# Designing a minibinder for Debaryomyces DEHA2F17556p

The target is DEHA2F17556p, from Debaryomyces.

Target sequence: MFELYGGAVTTVLPAGIVDVSDMREVPDNQEVFIIEDGDKDVSIIFDLLEQVDAQDINAALRMHIDDMLETNQFTMMEEIDSKVLNTKIHTCYVNCKNSIHLVSLIRLSKVETDIVISMHVGESDIEAVMDKYYGIFKVAGENFNIKNWELFN

Starting binder: MTALEFLRAYGGLDNRIYARYRRRLDARPGLSPRERARLRYRAQERAFREALRRTGLPYDSSQFRLVFGPPRRRPPERFVDRRR

The two are predicted to dock like this:
Amino acid sequence: MFELYGGAVTTVLPAGIVDVSDMREVPDNQEVFIIEDGDKDVSIIFDLLEQVDAQDINAALRMHIDDMLETNQFTMMEEIDSKVLNTKIHTCYVNCKNSIHLVSLIRLSKVETDIVISMHVGESDIEAVMDKYYGIFKVAGENFNIKNWELFN
Amino acid sequence: MTALEFLRAYGGLDNRIYARYRRRLDARPGLSPRERARLRYRAQERAFREALRRTGLPYDSSQFRLVFGPPRRRPPERFVDRRR
């Protein structure tokens, strides 16, 4: 079990994951981790963001992905039930020239927040990325648990 | 060079450059937590680019994006930093 945002959030991440904040200061609303994979860049990022003004999930994802990756093209993946948050996790991937990005959106409208969890992989083979990293991505989202809701006062 | 190799070798330099910008920013009164978070984000990107310039490495926005994302991040209005 990993603690995020000063222990206000917990999730599950692989053992040996590298916390970027140990080497460089990370924005207050973000948690950034690197997974070592030889010469390949692999990161998982947790973002607590102002909820975008879109009620349609595809429109909301489009806005976040445009902001993050400067593209509006993505492929929807499964919807995951977060039993811990009692809500849906909307997942997709973005296939860029030299990278593949897995993106989860959790909408917490009562606190006007969009949670974006993303994995960023410097790899062009989607099957390889899914085989190796989808499980980690899914587990991190499913177990994303807000322990202290005063995070949103 | 990977983003992790960069951070292990030059994260200390990056942080020292950022500390200079952050100290000036933190001395500014009247910023909301959201405004301060946004300006810190910009300062972090500036520090990263300066570190690359000092080490002779070309700026690589794809490496920064794979680690930090673009500078247009907007924290929630109600967000309260609980890390300290």

Every structure and every effect on binding described here is computed, not measured.

## Round 1: S61→P + P76→L

The calculation favors this pair. Position 61, in the binder's third helix, makes no stable contact as either residue. In the binder's C-terminal loop, L76 keeps proline's packing against target L48 and L49, loses T113, and adds a backbone hydrogen bond with L48. Leucine has the backbone NH that proline lacks, which may help, though neither substitution is tested alone. Both enter the parent, the best design so far.

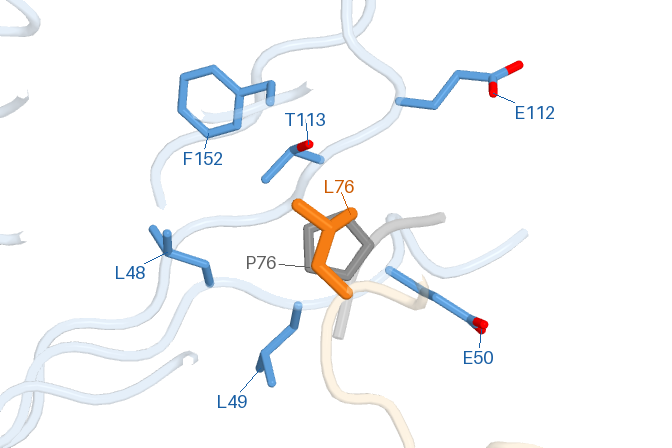
P76→L near target L48, L49 and T113, with the old side chain gray, the new one orange and target residues blue. Here and below, any dashes link polar atoms that lie close in one sampled model; the discussion ignores those that don't recur across predictions.

## Round 2: R73→L + F79→Q

These loop substitutions are predicted to weaken binding. L73 still touches target D67 but cannot form arginine's salt bridge. F79 lies against target D28, N29, L48 and L151, whereas Q79 moves to F152 and N153. Losing the charge pair, the aromatic packing or both could be responsible. The parent stays.

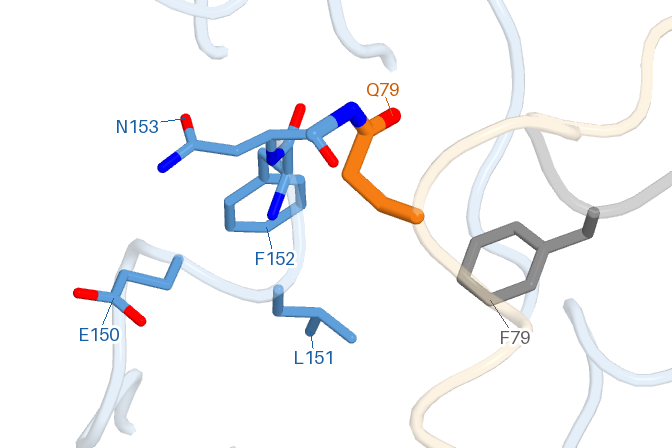
F79→Q near target L151, F152 and N153, with the old binder overlaid on the new pose.

## Round 3: P70→G

Glycine is favored by the calculation and is carried forward. The loop proline rests against target M68, L69 and H120, while G70 only grazes M68. Lost packing hardly explains a gain, but a more flexible backbone may let the loop settle better: binder L76 regains its contact with target T113.

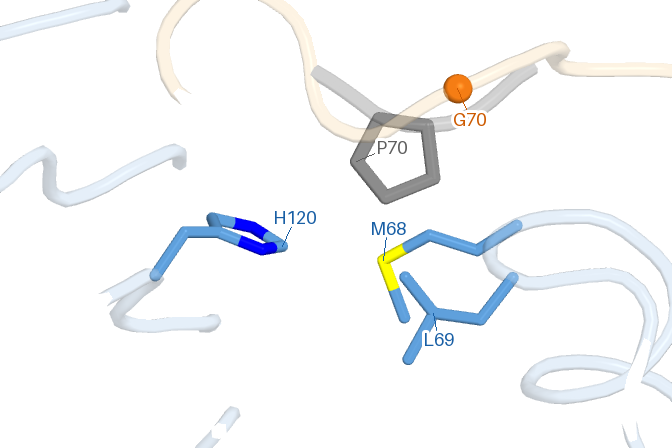
P70→G beside target M68, L69 and H120.

## Round 4: R72→K

Predicted binding is about the same. Lysine preserves this loop position's salt bridge with target D47 and also touches Q30, so either positive side chain seems to serve. The parent keeps R72.

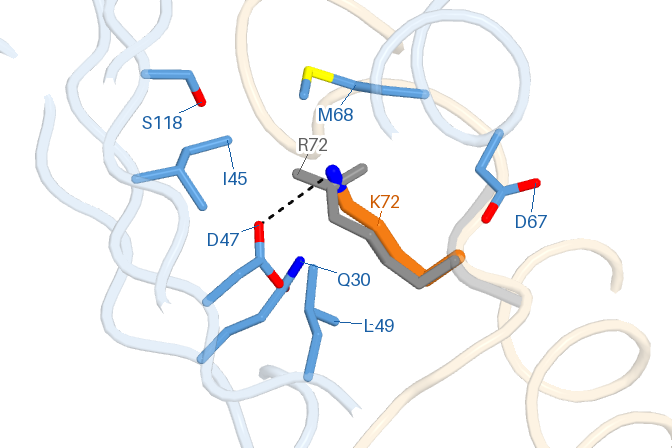
R72→K near target Q30 and D47.

## Round 5: R84→A

The calculation is largely indifferent to alanine here. Neither version of the binder's last residue has a lasting contact with the target, and the parent is unchanged.

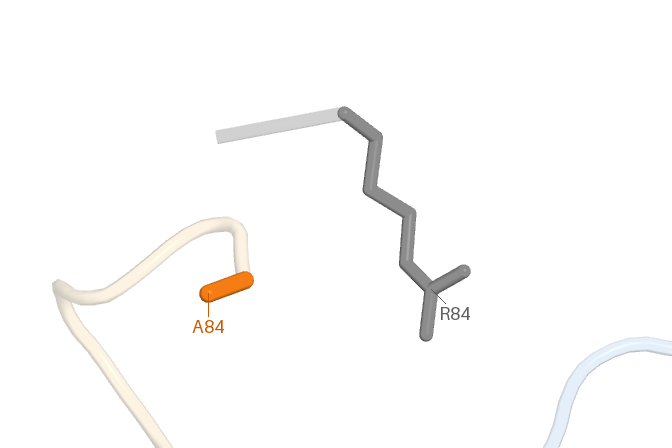
R84→A, with the old binder overlaid on the new pose and no target residue close enough to draw.

## Round 6: R84→K

Lysine leaves predicted binding essentially level. It also finds no stable partner, suggesting that charge at the binder's tip matters little. R84 remains.

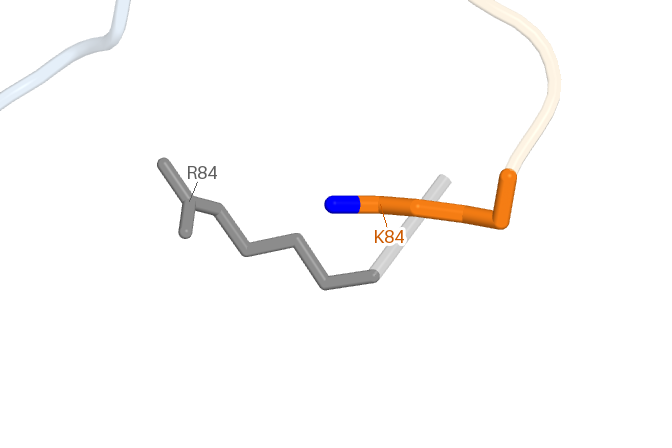
R84→K, with the old binder superposed on the new pose and no target residue within drawing range.

## Round 7: A3→E + L7→F + V67→R

This combination is strongly disfavored. In the binder's first helix, E3 keeps a backbone hydrogen bond to target D41 but brings a negative charge near it. F7 retains leucine's contacts with target M23 and R24 and loses V20. In the third helix, R67 also gives up V20 and finds no stable replacement. The pose shifts, perhaps because that hydrophobic contact is gone, but the blame cannot be divided. None is kept.

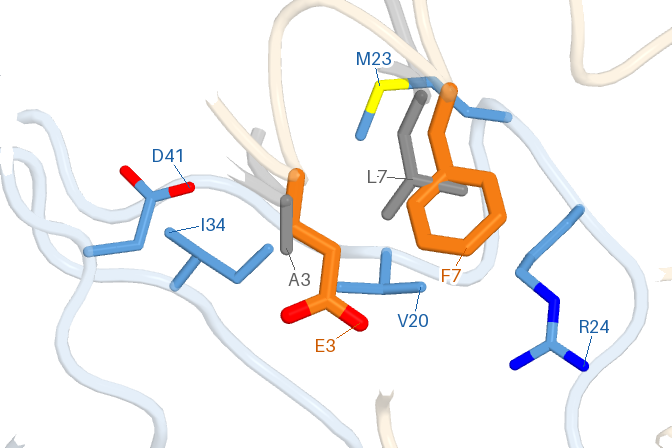
L7→F and A3→E near target V20, M23, R24 and D41.

## Round 8: Y18→N + F64→W + V67→I

The calculation disfavors this set, so the parent stands. In the first helix, N18 trades tyrosine's packing against target E25 for a hydrogen bond. In the third, W64 only brushes target R24, as phenylalanine does, and I67 leaves V20 for I34, D41 and S43. The lost aromatic surface at 18 is one possible cost.

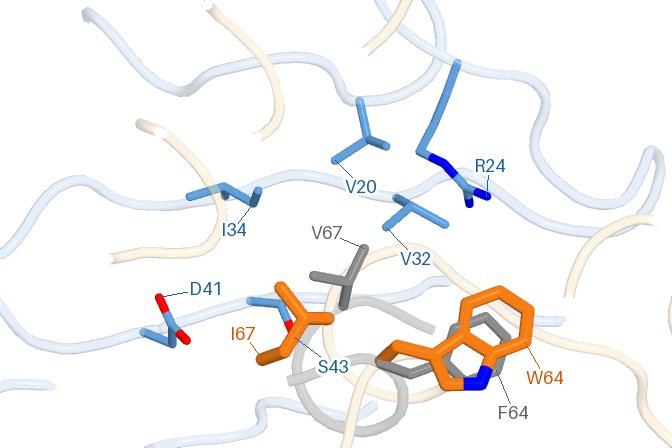
V67→I and F64→W near target V20, R24, I34, D41 and S43.

## Round 9: R8→L

Leucine is predicted to weaken binding sharply and is dropped. R8 reaches from the first helix to form a salt bridge with target E36. The shorter, uncharged L8 makes no stable contact and the pose moves, suggesting that the bridge helps position the helix.

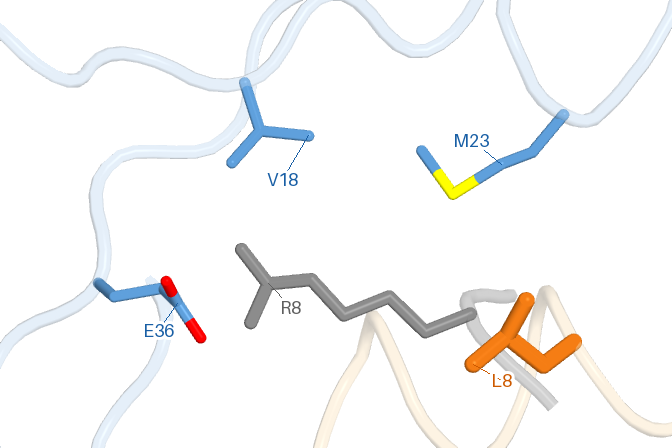
R8→L near target V18, M23 and E36.

## Round 10: L4→M

Methionine is disfavored, and L4 stays. Both side chains reach from the first helix to target V18, M23, I34 and E36, so their contacts do not explain the difference. Branched leucine may fit this mostly hydrophobic patch better. Further along the helix, binder D14 loses its packing against target R24.

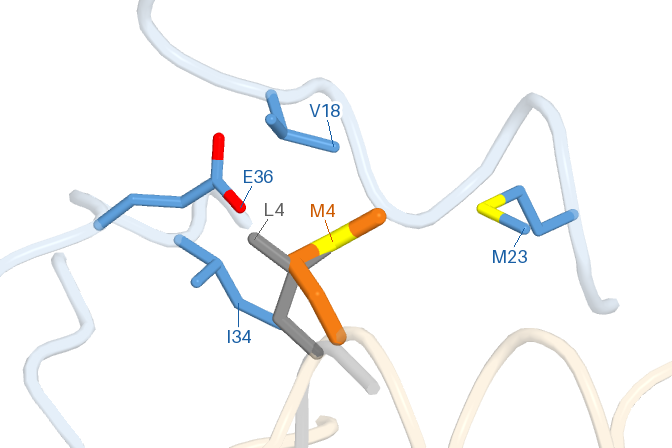
L4→M among target V18, M23, I34 and E36.

## Round 11: G69→V

Predicted binding falls steeply. G69, just past the third helix, skims target I45, M68, L69 and H120. Valine holds no stable contact, the pose changes, and binder R8 loses its salt bridge with target E36. There may be too little room for a side chain, or the backbone may need glycine's freedom. The parent keeps glycine.

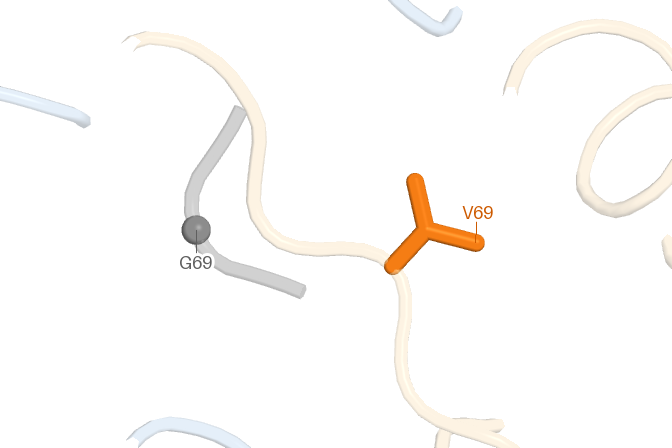
G69→V, with the old binder overlaid on the new pose and no target residue close enough to draw.

## Round 12: V67→T

The calculation strongly disfavors threonine, and it is not kept. Replacing a methyl with a hydroxyl exchanges packing against target V20 for a hydrogen bond to Q30. The binder shifts, again breaking its R8 bridge to target E36. Since the two side chains are similar in shape, polarity is the likely problem.

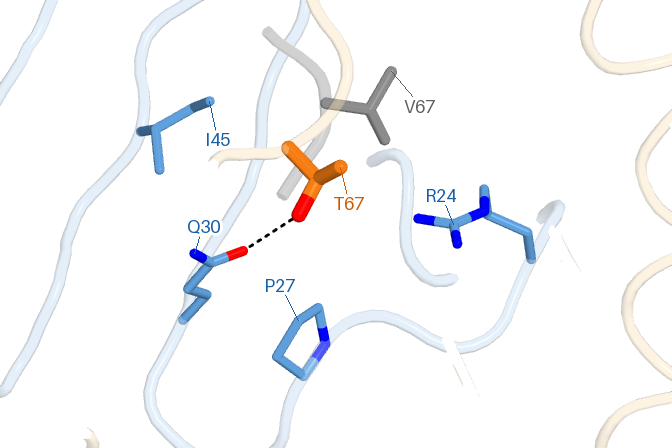
V67→T near target R24 and Q30, with the old binder overlaid on the new pose.

## Round 13: R8→W

Tryptophan is predicted to weaken binding greatly. It lies against target M23 but cannot make the salt bridge to E36, and far along the binder, L76 loses its backbone bond with target L48. As with leucine, a hydrophobic side chain apparently cannot replace the charge pair. R8 stays.

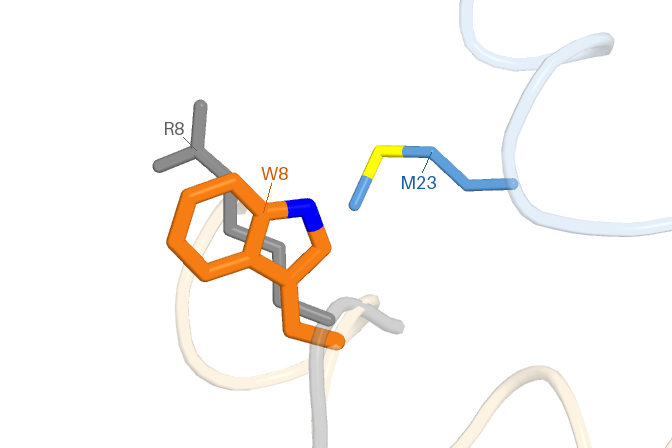
R8→W beside target M23, with the old binder overlaid on the new pose.

## Round 14: D14→Y + L66→I + V67→I

This trio is predicted to strengthen binding and becomes the parent. In the first helix, Y14 gives up aspartate's salt bridge with target R24 but still packs against it, as an aromatic ring can against arginine. In the third, I66 keeps target D41, H120 and a backbone bond to S43, exchanging V121 for V42. I67 leaves target V20 and makes a backbone hydrogen bond to R24. Binder Q63 also gains a hydrogen bond to target D41.

No single substitution can take the credit. V67→I also appears in the disfavored round 8, with different contacts, so its value may depend on its neighbors.

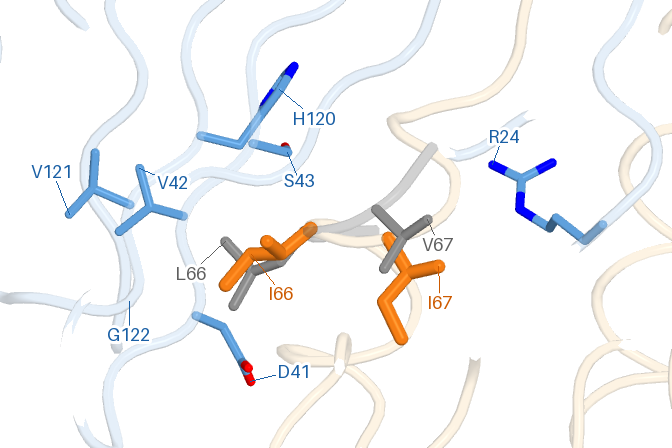
L66→I and V67→I near target R24, D41, V42, S43 and H120.

## Round 15: R73→Y

The prediction barely moves. In this parent, R73 rests against target D67 without a salt bridge, and tyrosine does the same. Charge at this loop position appears dispensable here, though the parent retains R73.

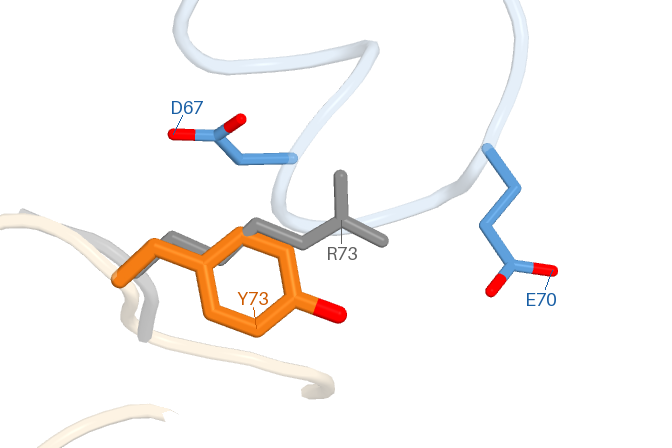
R73→Y near target D67 and E70.

## Round 16: T2→I + R34→Y

The pair is heavily disfavored and is discarded. Near the binder's N-terminus, I2 loses threonine's contact with target D39 and only grazes D41. In the second helix, Y34 forfeits the salt bridge to target E50. The pose shifts, and binder L7 and N15 lose their packing against target R24. Either substitution could be responsible, as both put a less polar residue where an acidic partner had been engaged.

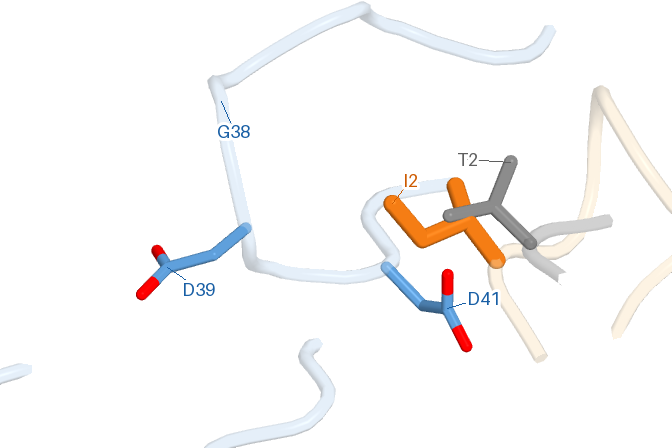
T2→I near target G38, D39 and D41.

## Round 17: R8→K + R22→K + F68→D

Together these are predicted to weaken binding. Both first-helix lysines keep their charge yet lose their salt bridges, K8 to target E36 and K22 to E25, perhaps for want of arginine's reach. In the third helix, D68 replaces phenylalanine's packing against target R24 with a salt bridge and a backbone hydrogen bond. The pose moves, and the new bonds apparently fail to offset the losses. The parent is retained.

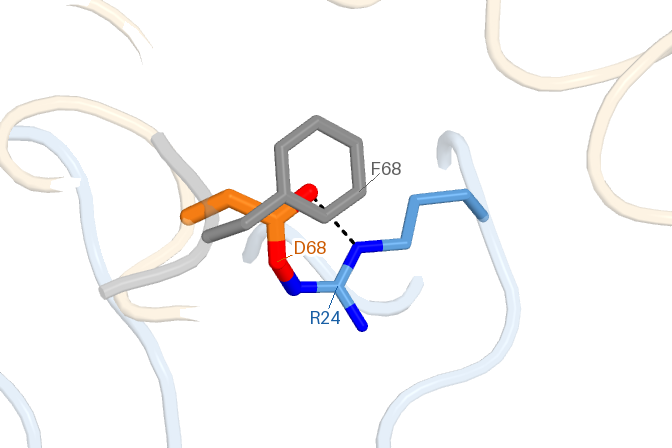
F68→D beside target R24.

## The final design

The best design is the one from round 14, carrying D14→Y + S61→P + L66→I + V67→I + P70→G + P76→L. The calculation favors it by a wide margin over the starting binder and is confident in its interface.

Final binder: MTALEFLRAYGGLYNRIYARYRRRLDARPGLSPRERARLRYRAQERAFREALRRTGLPYDPSQFRIIFGGPRRRPLERFVDRRR

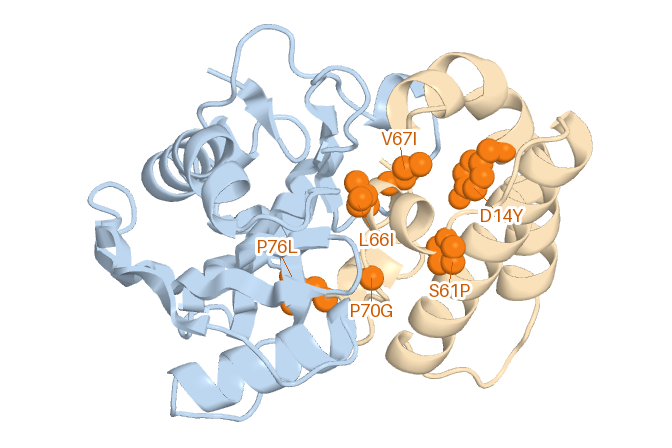
The final complex, with the target pale blue, the binder pale orange and side chains that differ from the start as orange spheres.

## What this target wants

The predictions favor a first helix with leucines at 4 and 7 covering target V18, V20, M23 and I34, and arginine at 8 paired with target E36. Every design replacing R8 is disfavored. Binder R22, R34 and R72 meet target E25, E50 and D47; lysine is tolerated at 72, while the evidence for 22 and 34 comes only from combined substitutions.

In the best model, binder Y14, Y18 and F68 lay aromatic rings against target R24 and E25, and hydrophobic I66 and I67 make backbone bonds to target S43 and R24. In the loop, the calculation prefers glycine at 69 and 70, and the favored design has L76 and F79 packed around target L48. Positions 73 and 84 look more permissive.

The predictions argue against losing the E36 salt bridge, lengthening L4 to methionine, putting a polar side chain at 67 or adding bulk at 69.